Q: What is the target, and where does the binder sit?

A: It is a 2,3-diphosphoglycerate-dependent phosphoglycerate mutase from Vallitalea. The site is largely helical, with aromatic and methionine side chains bordered by charged ones. All structures and outcomes here come from computed models of the complex, not from measurements.

Q: The target sequence is: MNFILIRHGETHANVEKRIYGVSHSPFTDHGKQQIKGILQYIQHKSVDCIYTSPMERTQVMASEMVKHLGVSLEVVYALGEMNYGIFEGLTPDEAMDKYPKEYVLFMKEYEAYVIPNGENSMDFDQRVMSFLDKIKDEEGTCICVTHGGVMRIAVMHLLGLSSEERWHFKIEPGMIMELEYNKGYGRLIHMITPY

The starting minibinder, 88 residues long, is: QFNMSKSELDDELLELMEKEMKKASSADELEKVMRKYEDFLIDELGITEKQFEKKLDKFLKPYEKWKKGKDPVDSFDLDMMFIFIIMR

How do they meet?

A: Binder helix 1 runs along the target from Asp93 to Lys108, while helix 4 covers target Phe106, Met107, Tyr110 and Trp167.

Q: Step 1 mutates the binder with E15D and M80V. What happens?

A: The modelled interface deteriorates sharply, so the start remains the current lead. Binder Glu15 in helix 1 lies against target Met96, and Met80 in helix 4 reaches target Phe106, Tyr110 and Trp167. The variant has no reliable placement. Both replacements are shorter and may fall short of their partners, but their effects cannot be separated.

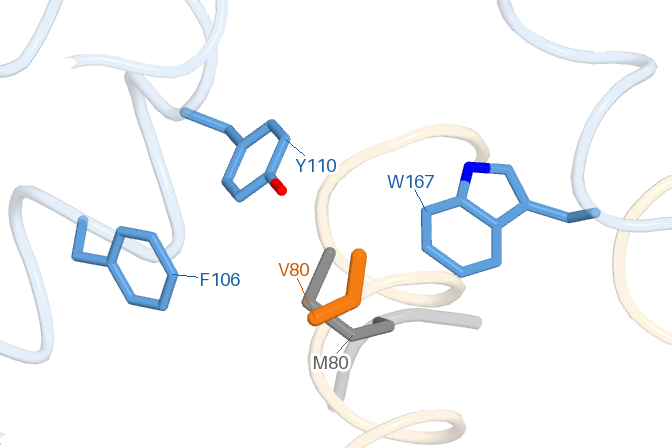
M80V beside target Phe106, Tyr110 and Trp167, with the old side chain gray, the new one orange and target residues blue. Only one of the repeated predictions is pictured each time, with dashes for its possible hydrogen bonds; the text follows the consensus of the predictions, so the two can differ.

Q: What about S75P in step 2?

A: It is predicted to be helpful and joins the current lead. Early in binder helix 4, Ser75 only grazes target Pro92, whereas proline rests against both Pro92 and Lys17. Its ring plausibly adds nonpolar surface where a helix tolerates proline well.

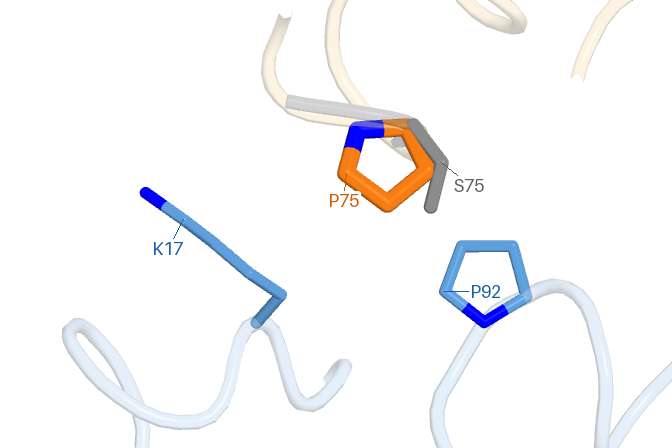
S75P with target Lys17 and Pro92.

Q: Step 3 is M87K. How does it fare?

A: This is expected to be a much weaker binder and is dropped. Met87, late in binder helix 4, only brushes target Met107 and Lys108, yet the variant cannot be placed with confidence. A new positive charge near Lys108 may be the trouble.

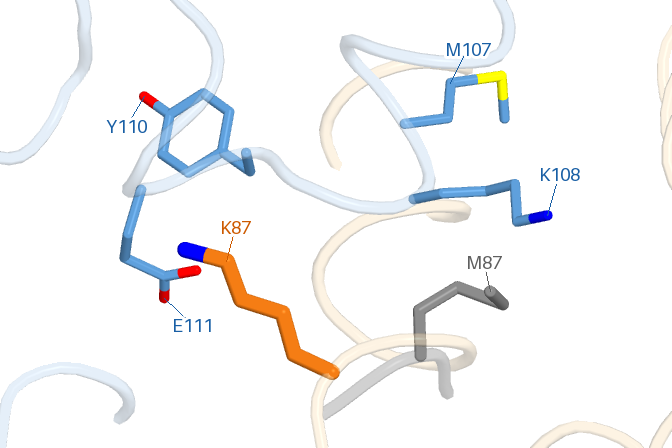
M87K laid onto the earlier pose, with target Met107, Lys108, Tyr110 and Glu111.

Q: And R88K in step 4?

A: The mutation is predicted to be very harmful, so arginine stays. The binder's terminal Arg88 forms a salt bridge with target Glu111. Lysine keeps the charge but leaves the pose uncertain, suggesting that arginine's reach or broad hydrogen-bonding group matters.

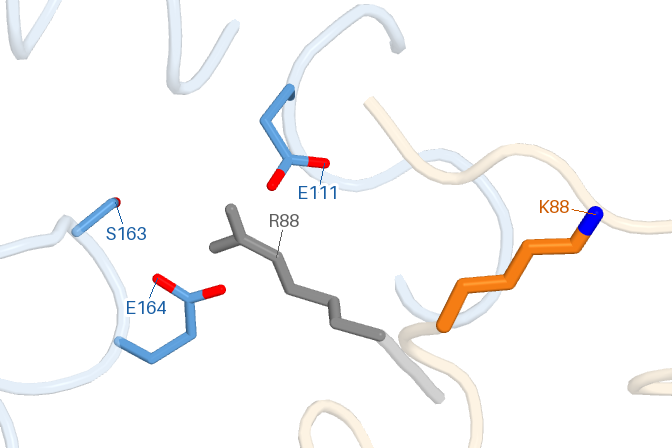
R88K laid onto the earlier pose, with target Glu111, Ser163 and Glu164.

Q: What does K22R do in step 5?

A: The modelled interface deteriorates, and lysine is retained. Lys22 in binder helix 1 touches target Asp93. Arginine adds a salt bridge to that residue and reaches target Pro92, so the contacts do not explain the decline.

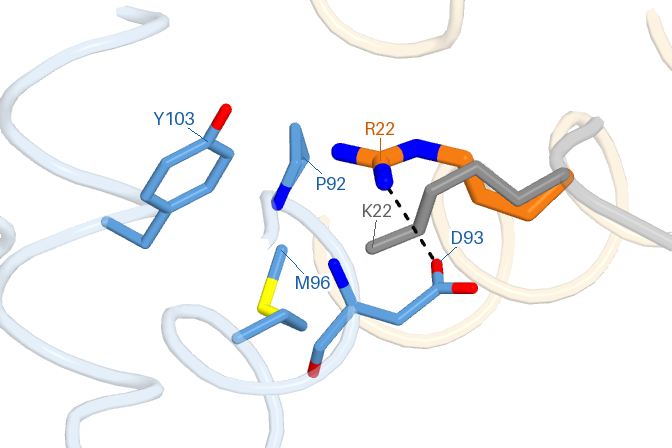
K22R with target Pro92, Asp93, Met96 and Tyr103.

Q: Step 6 combines L14K, K19E, K22R and D74W. What follows?

A: A much weaker binder is expected, with no dependable pose, and the set is discarded. In the current lead, Leu14 meets target Lys108, Lys22 meets target Asp93, and Lys19 and loop residue Asp74 form salt bridges with target Asp97 and Lys17, respectively. The mutations could put like charges beside Lys108 and Asp97 while removing Lys17's partner, though none can be blamed individually.

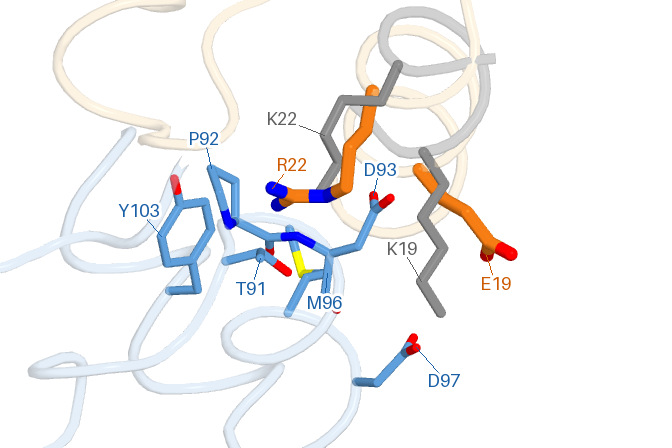
K19E and K22R laid onto the earlier pose, near target Asp93, Met96 and Asp97.

Q: How about E15V, F76L, D77M and I83E in step 7?

A: Together they are predicted to be very harmful, and none is kept. In the current lead, Glu15 contacts target Met96 and Asp77 skims target Trp167. In binder helix 4, Phe76 nestles among target Ile19, Tyr84, Pro92 and Phe106, and Ile83 lies on target Met107 and Tyr110. No trustworthy pose emerges, perhaps because an aromatic ring is lost and a charge faces a nonpolar patch.

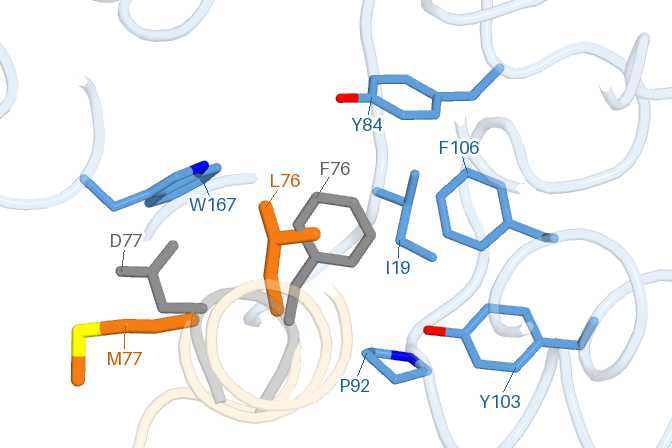
F76L and D77M laid onto the earlier pose, near target Ile19, Tyr84, Phe106 and Trp167.

Q: Step 8 brings L14I and K19R. What is the result?

A: The modelled interface improves, and both helix 1 mutations enter the current lead. Binder Ile14 touches target Val104 as well as Lys108, where leucine in the preceding lead meets only Lys108. Binder Arg19 preserves lysine's contact with target Met96 and salt bridge to Asp97. The branched isoleucine may fit more snugly, but the gain belongs to the pair.

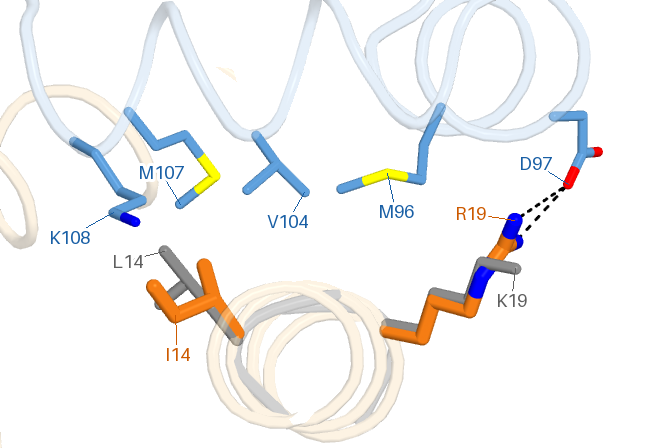
K19R and L14I with target Met96, Asp97, Val104 and Lys108.

Q: What of D11E and F76M in step 9?

A: This variant is expected to be a far weaker binder and is set aside. Asp11 in binder helix 1 touches target Val104 and pairs with Lys108, while binder Phe76 fills its hydrophobic pocket. The model finds no convincing arrangement afterward. A longer acid could misalign the salt bridge, or flexible methionine could substitute poorly for a flat ring.

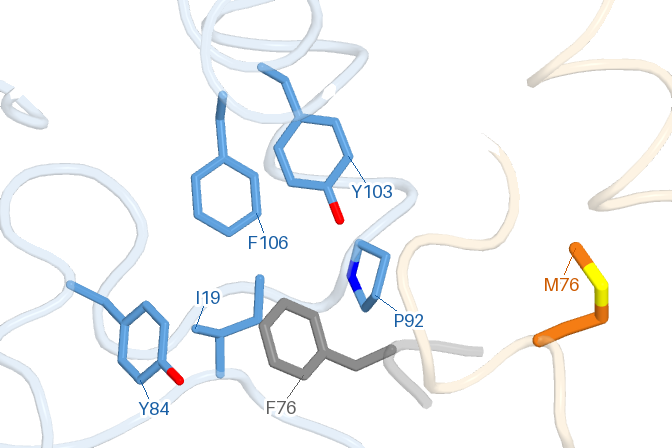
F76M laid onto the earlier pose, with target Ile19, Tyr84, Pro92 and Phe106.

Q: And step 10, with R19Y and P75Q?

A: The pair is predicted to be very harmful, and the current lead stands. Tyrosine cannot reproduce binder Arg19's salt bridge to target Asp97, and glutamine lacks the ring that sits against target Lys17 and Pro92. Either loss might matter, but the new pose is too uncertain to read.

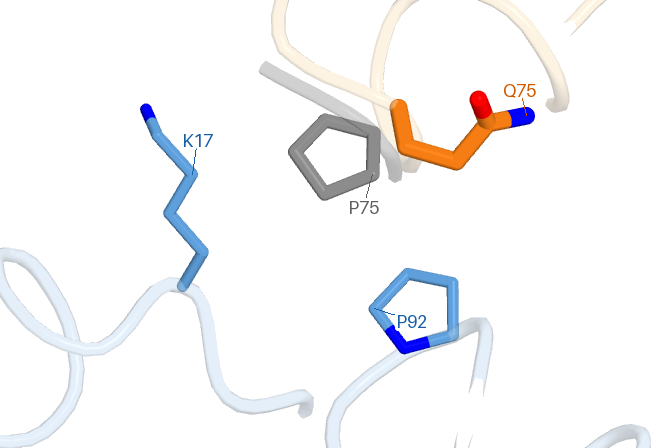
P75Q with target Lys17 and Pro92.

Q: Step 11 makes E44F, W66Y, D77E and I83V. How does that go?

A: The result is expected to be a stronger binder and becomes the current lead. In binder helix 2, Phe44 leans on target Lys108, which glutamate only grazes. Binder Glu77 gains a steady contact with target Trp167, while loop position 66 has no lasting target contact either way. Binder Val83 keeps target Met107 and Tyr110 but loses Phe106, and binder Asp74 loses its salt bridge to target Lys17. The added packing may outweigh these losses, though no mutation is isolated.

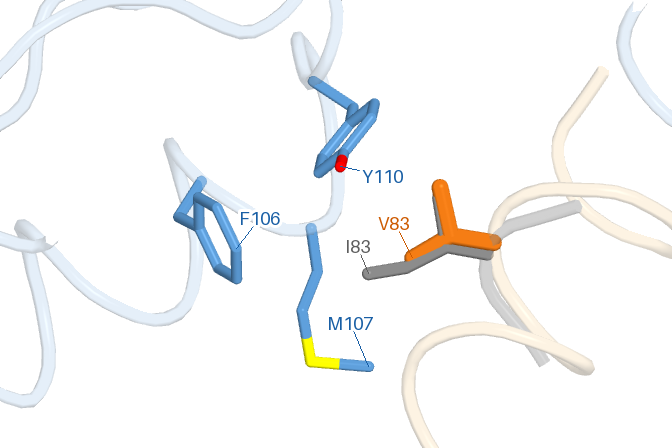
I83V with target Phe106, Met107 and Tyr110.

Q: What happens with I14Y and V83I in step 12?

A: The modelled interface deteriorates greatly, so neither stays. Binder Tyr14 keeps target Lys108 but loses Val104, while Ile83 has the same partners as valine. Elsewhere, binder Met87 leaves target Lys108, although binder Glu77 gains a salt bridge to target Lys170. Since earlier leads carry Ile83, the bulky tyrosine seems the likelier cause.

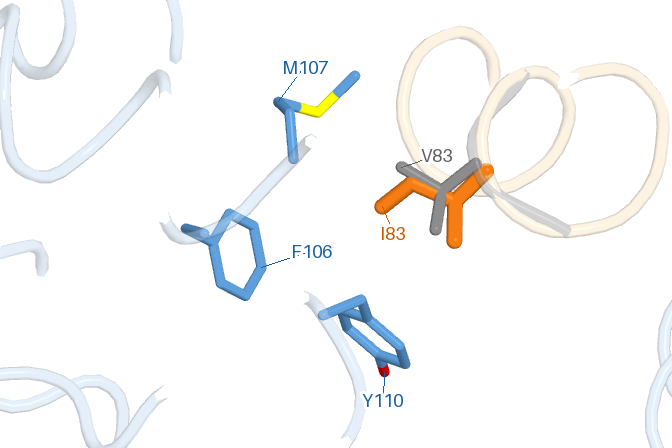
V83I with target Phe106, Met107 and Tyr110.

Q: Step 13 tries F76L and R88Q. What is predicted?

A: They are predicted to be very harmful and are dropped. Binder Leu76 retains phenylalanine's partners and adds target Tyr103. Binder Gln88, however, gives up arginine's salt bridge to target Glu111 and hydrogen bond to Ser163. Losing that anchor may explain the decline despite new contacts elsewhere, but leucine could also contribute.

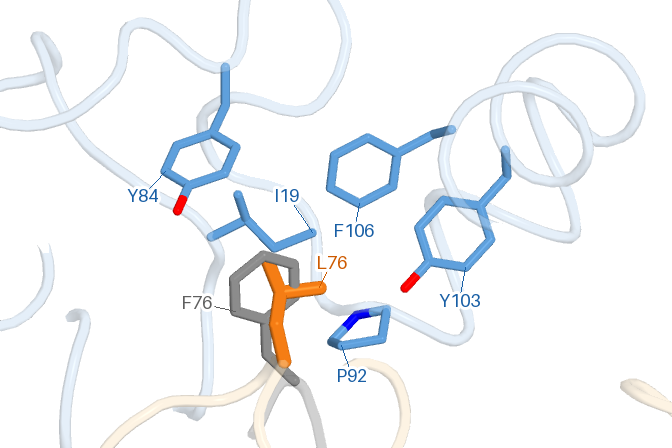
F76L with target Ile19, Tyr84, Pro92, Tyr103 and Phe106.

Q: How do E15H, K22R, F44L and F76M fare in step 14?

A: A much weaker binder is expected, so the current lead is unchanged. Binder His15 still meets target Met96, and Arg22 forms a salt bridge with target Asp93. But binder Met76 loses target Tyr84 and Pro92, Leu44 loses target Lys108, and Phe82 loses target Met107. Removing the aromatic rings plausibly thins the packing.

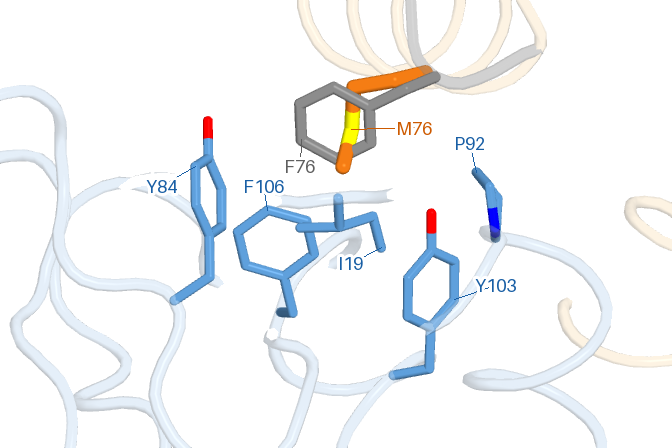
F76M with target Ile19, Tyr84, Pro92 and Phe106.

Q: Step 15 has D11F, K58V, D79S and M80E. What comes of it?

A: The modelled interface deteriorates severely, leaving no credible pose, and the set is rejected. In the current lead, Asp11 pairs with target Lys108, Asp79 hydrogen-bonds to target Tyr103, and Lys58 in helix 3 skims target Glu164. Disturbing those polar contacts could hurt, as could burying glutamate among the target aromatics around binder Met80.

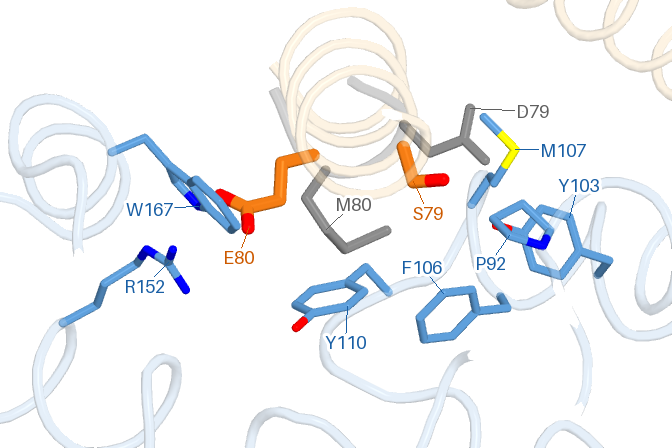
M80E and D79S laid onto the earlier pose, near target Tyr103, Phe106, Tyr110 and Trp167.

Q: And E15R, R19D, D74E and R88H in step 16?

A: The combination is predicted to be very harmful and is not kept. Binder Arg15 still touches target Met96, and Glu74 forms a salt bridge with target Lys17. Yet binder Asp19 loses target Met96 and Asp97, and His88 touches target Glu111 without the salt bridge or the bond to Ser163. New salt bridges elsewhere apparently fail to compensate.

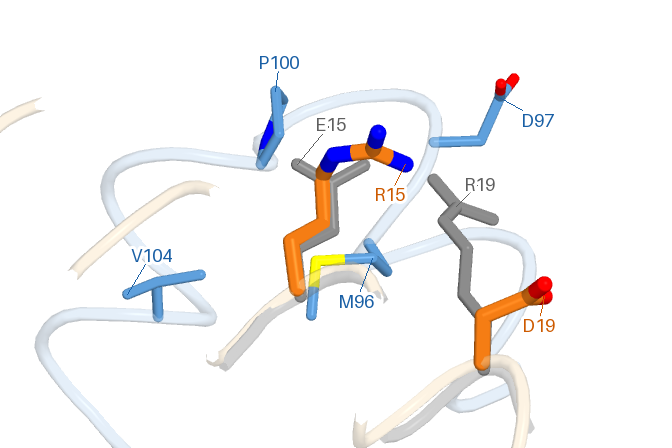
E15R and R19D with target Met96, Asp97, Pro100 and Val104.

Q: Which design is best overall?

A: The lead from step 11, carrying L14I, K19R, E44F, W66Y, S75P, D77E and I83V. Its interface is confidently modelled, and it is expected to be a much stronger binder than the start.

Its sequence is: QFNMSKSELDDELIELMEREMKKASSADELEKVMRKYEDFLIDFLGITEKQFEKKLDKFLKPYEKYKKGKDPVDPFELDMMFVFIIMR

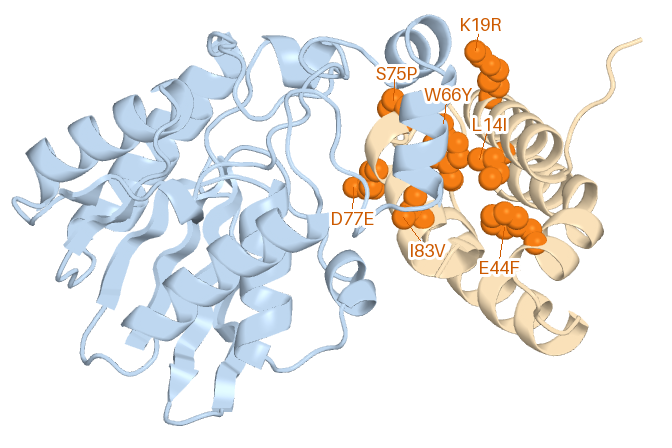
The final complex, with the target pale blue, the binder pale orange and side chains that differ from the start as orange spheres.

Q: What does this target want from a binder?

A: The predictions favor a hydrophobic face on binder helix 4, with Pro75, aromatic Phe76, long nonpolar Met80 and branched Val83, supported by Met81, Phe82, Phe84 and Met87. Binder Ile14 and Phe44 add nonpolar contact around target Lys108, and binder Glu77 lies against target Trp167. At the rim, they favor matched polar partners: binder Asp11 with target Lys108, Arg19 with target Asp97, Asp79 with target Tyr103, and Arg88 with target Glu111.

Single mutations argue against lysine at binder positions 87 and 88 and arginine at 22. Combined mutations suggest, less directly, avoiding replacements for Phe76, acids at 19, 80 or 83, and lysine or tyrosine at 14. In these models, neither keeping a charge nor adding a salt bridge guarantees a good fit.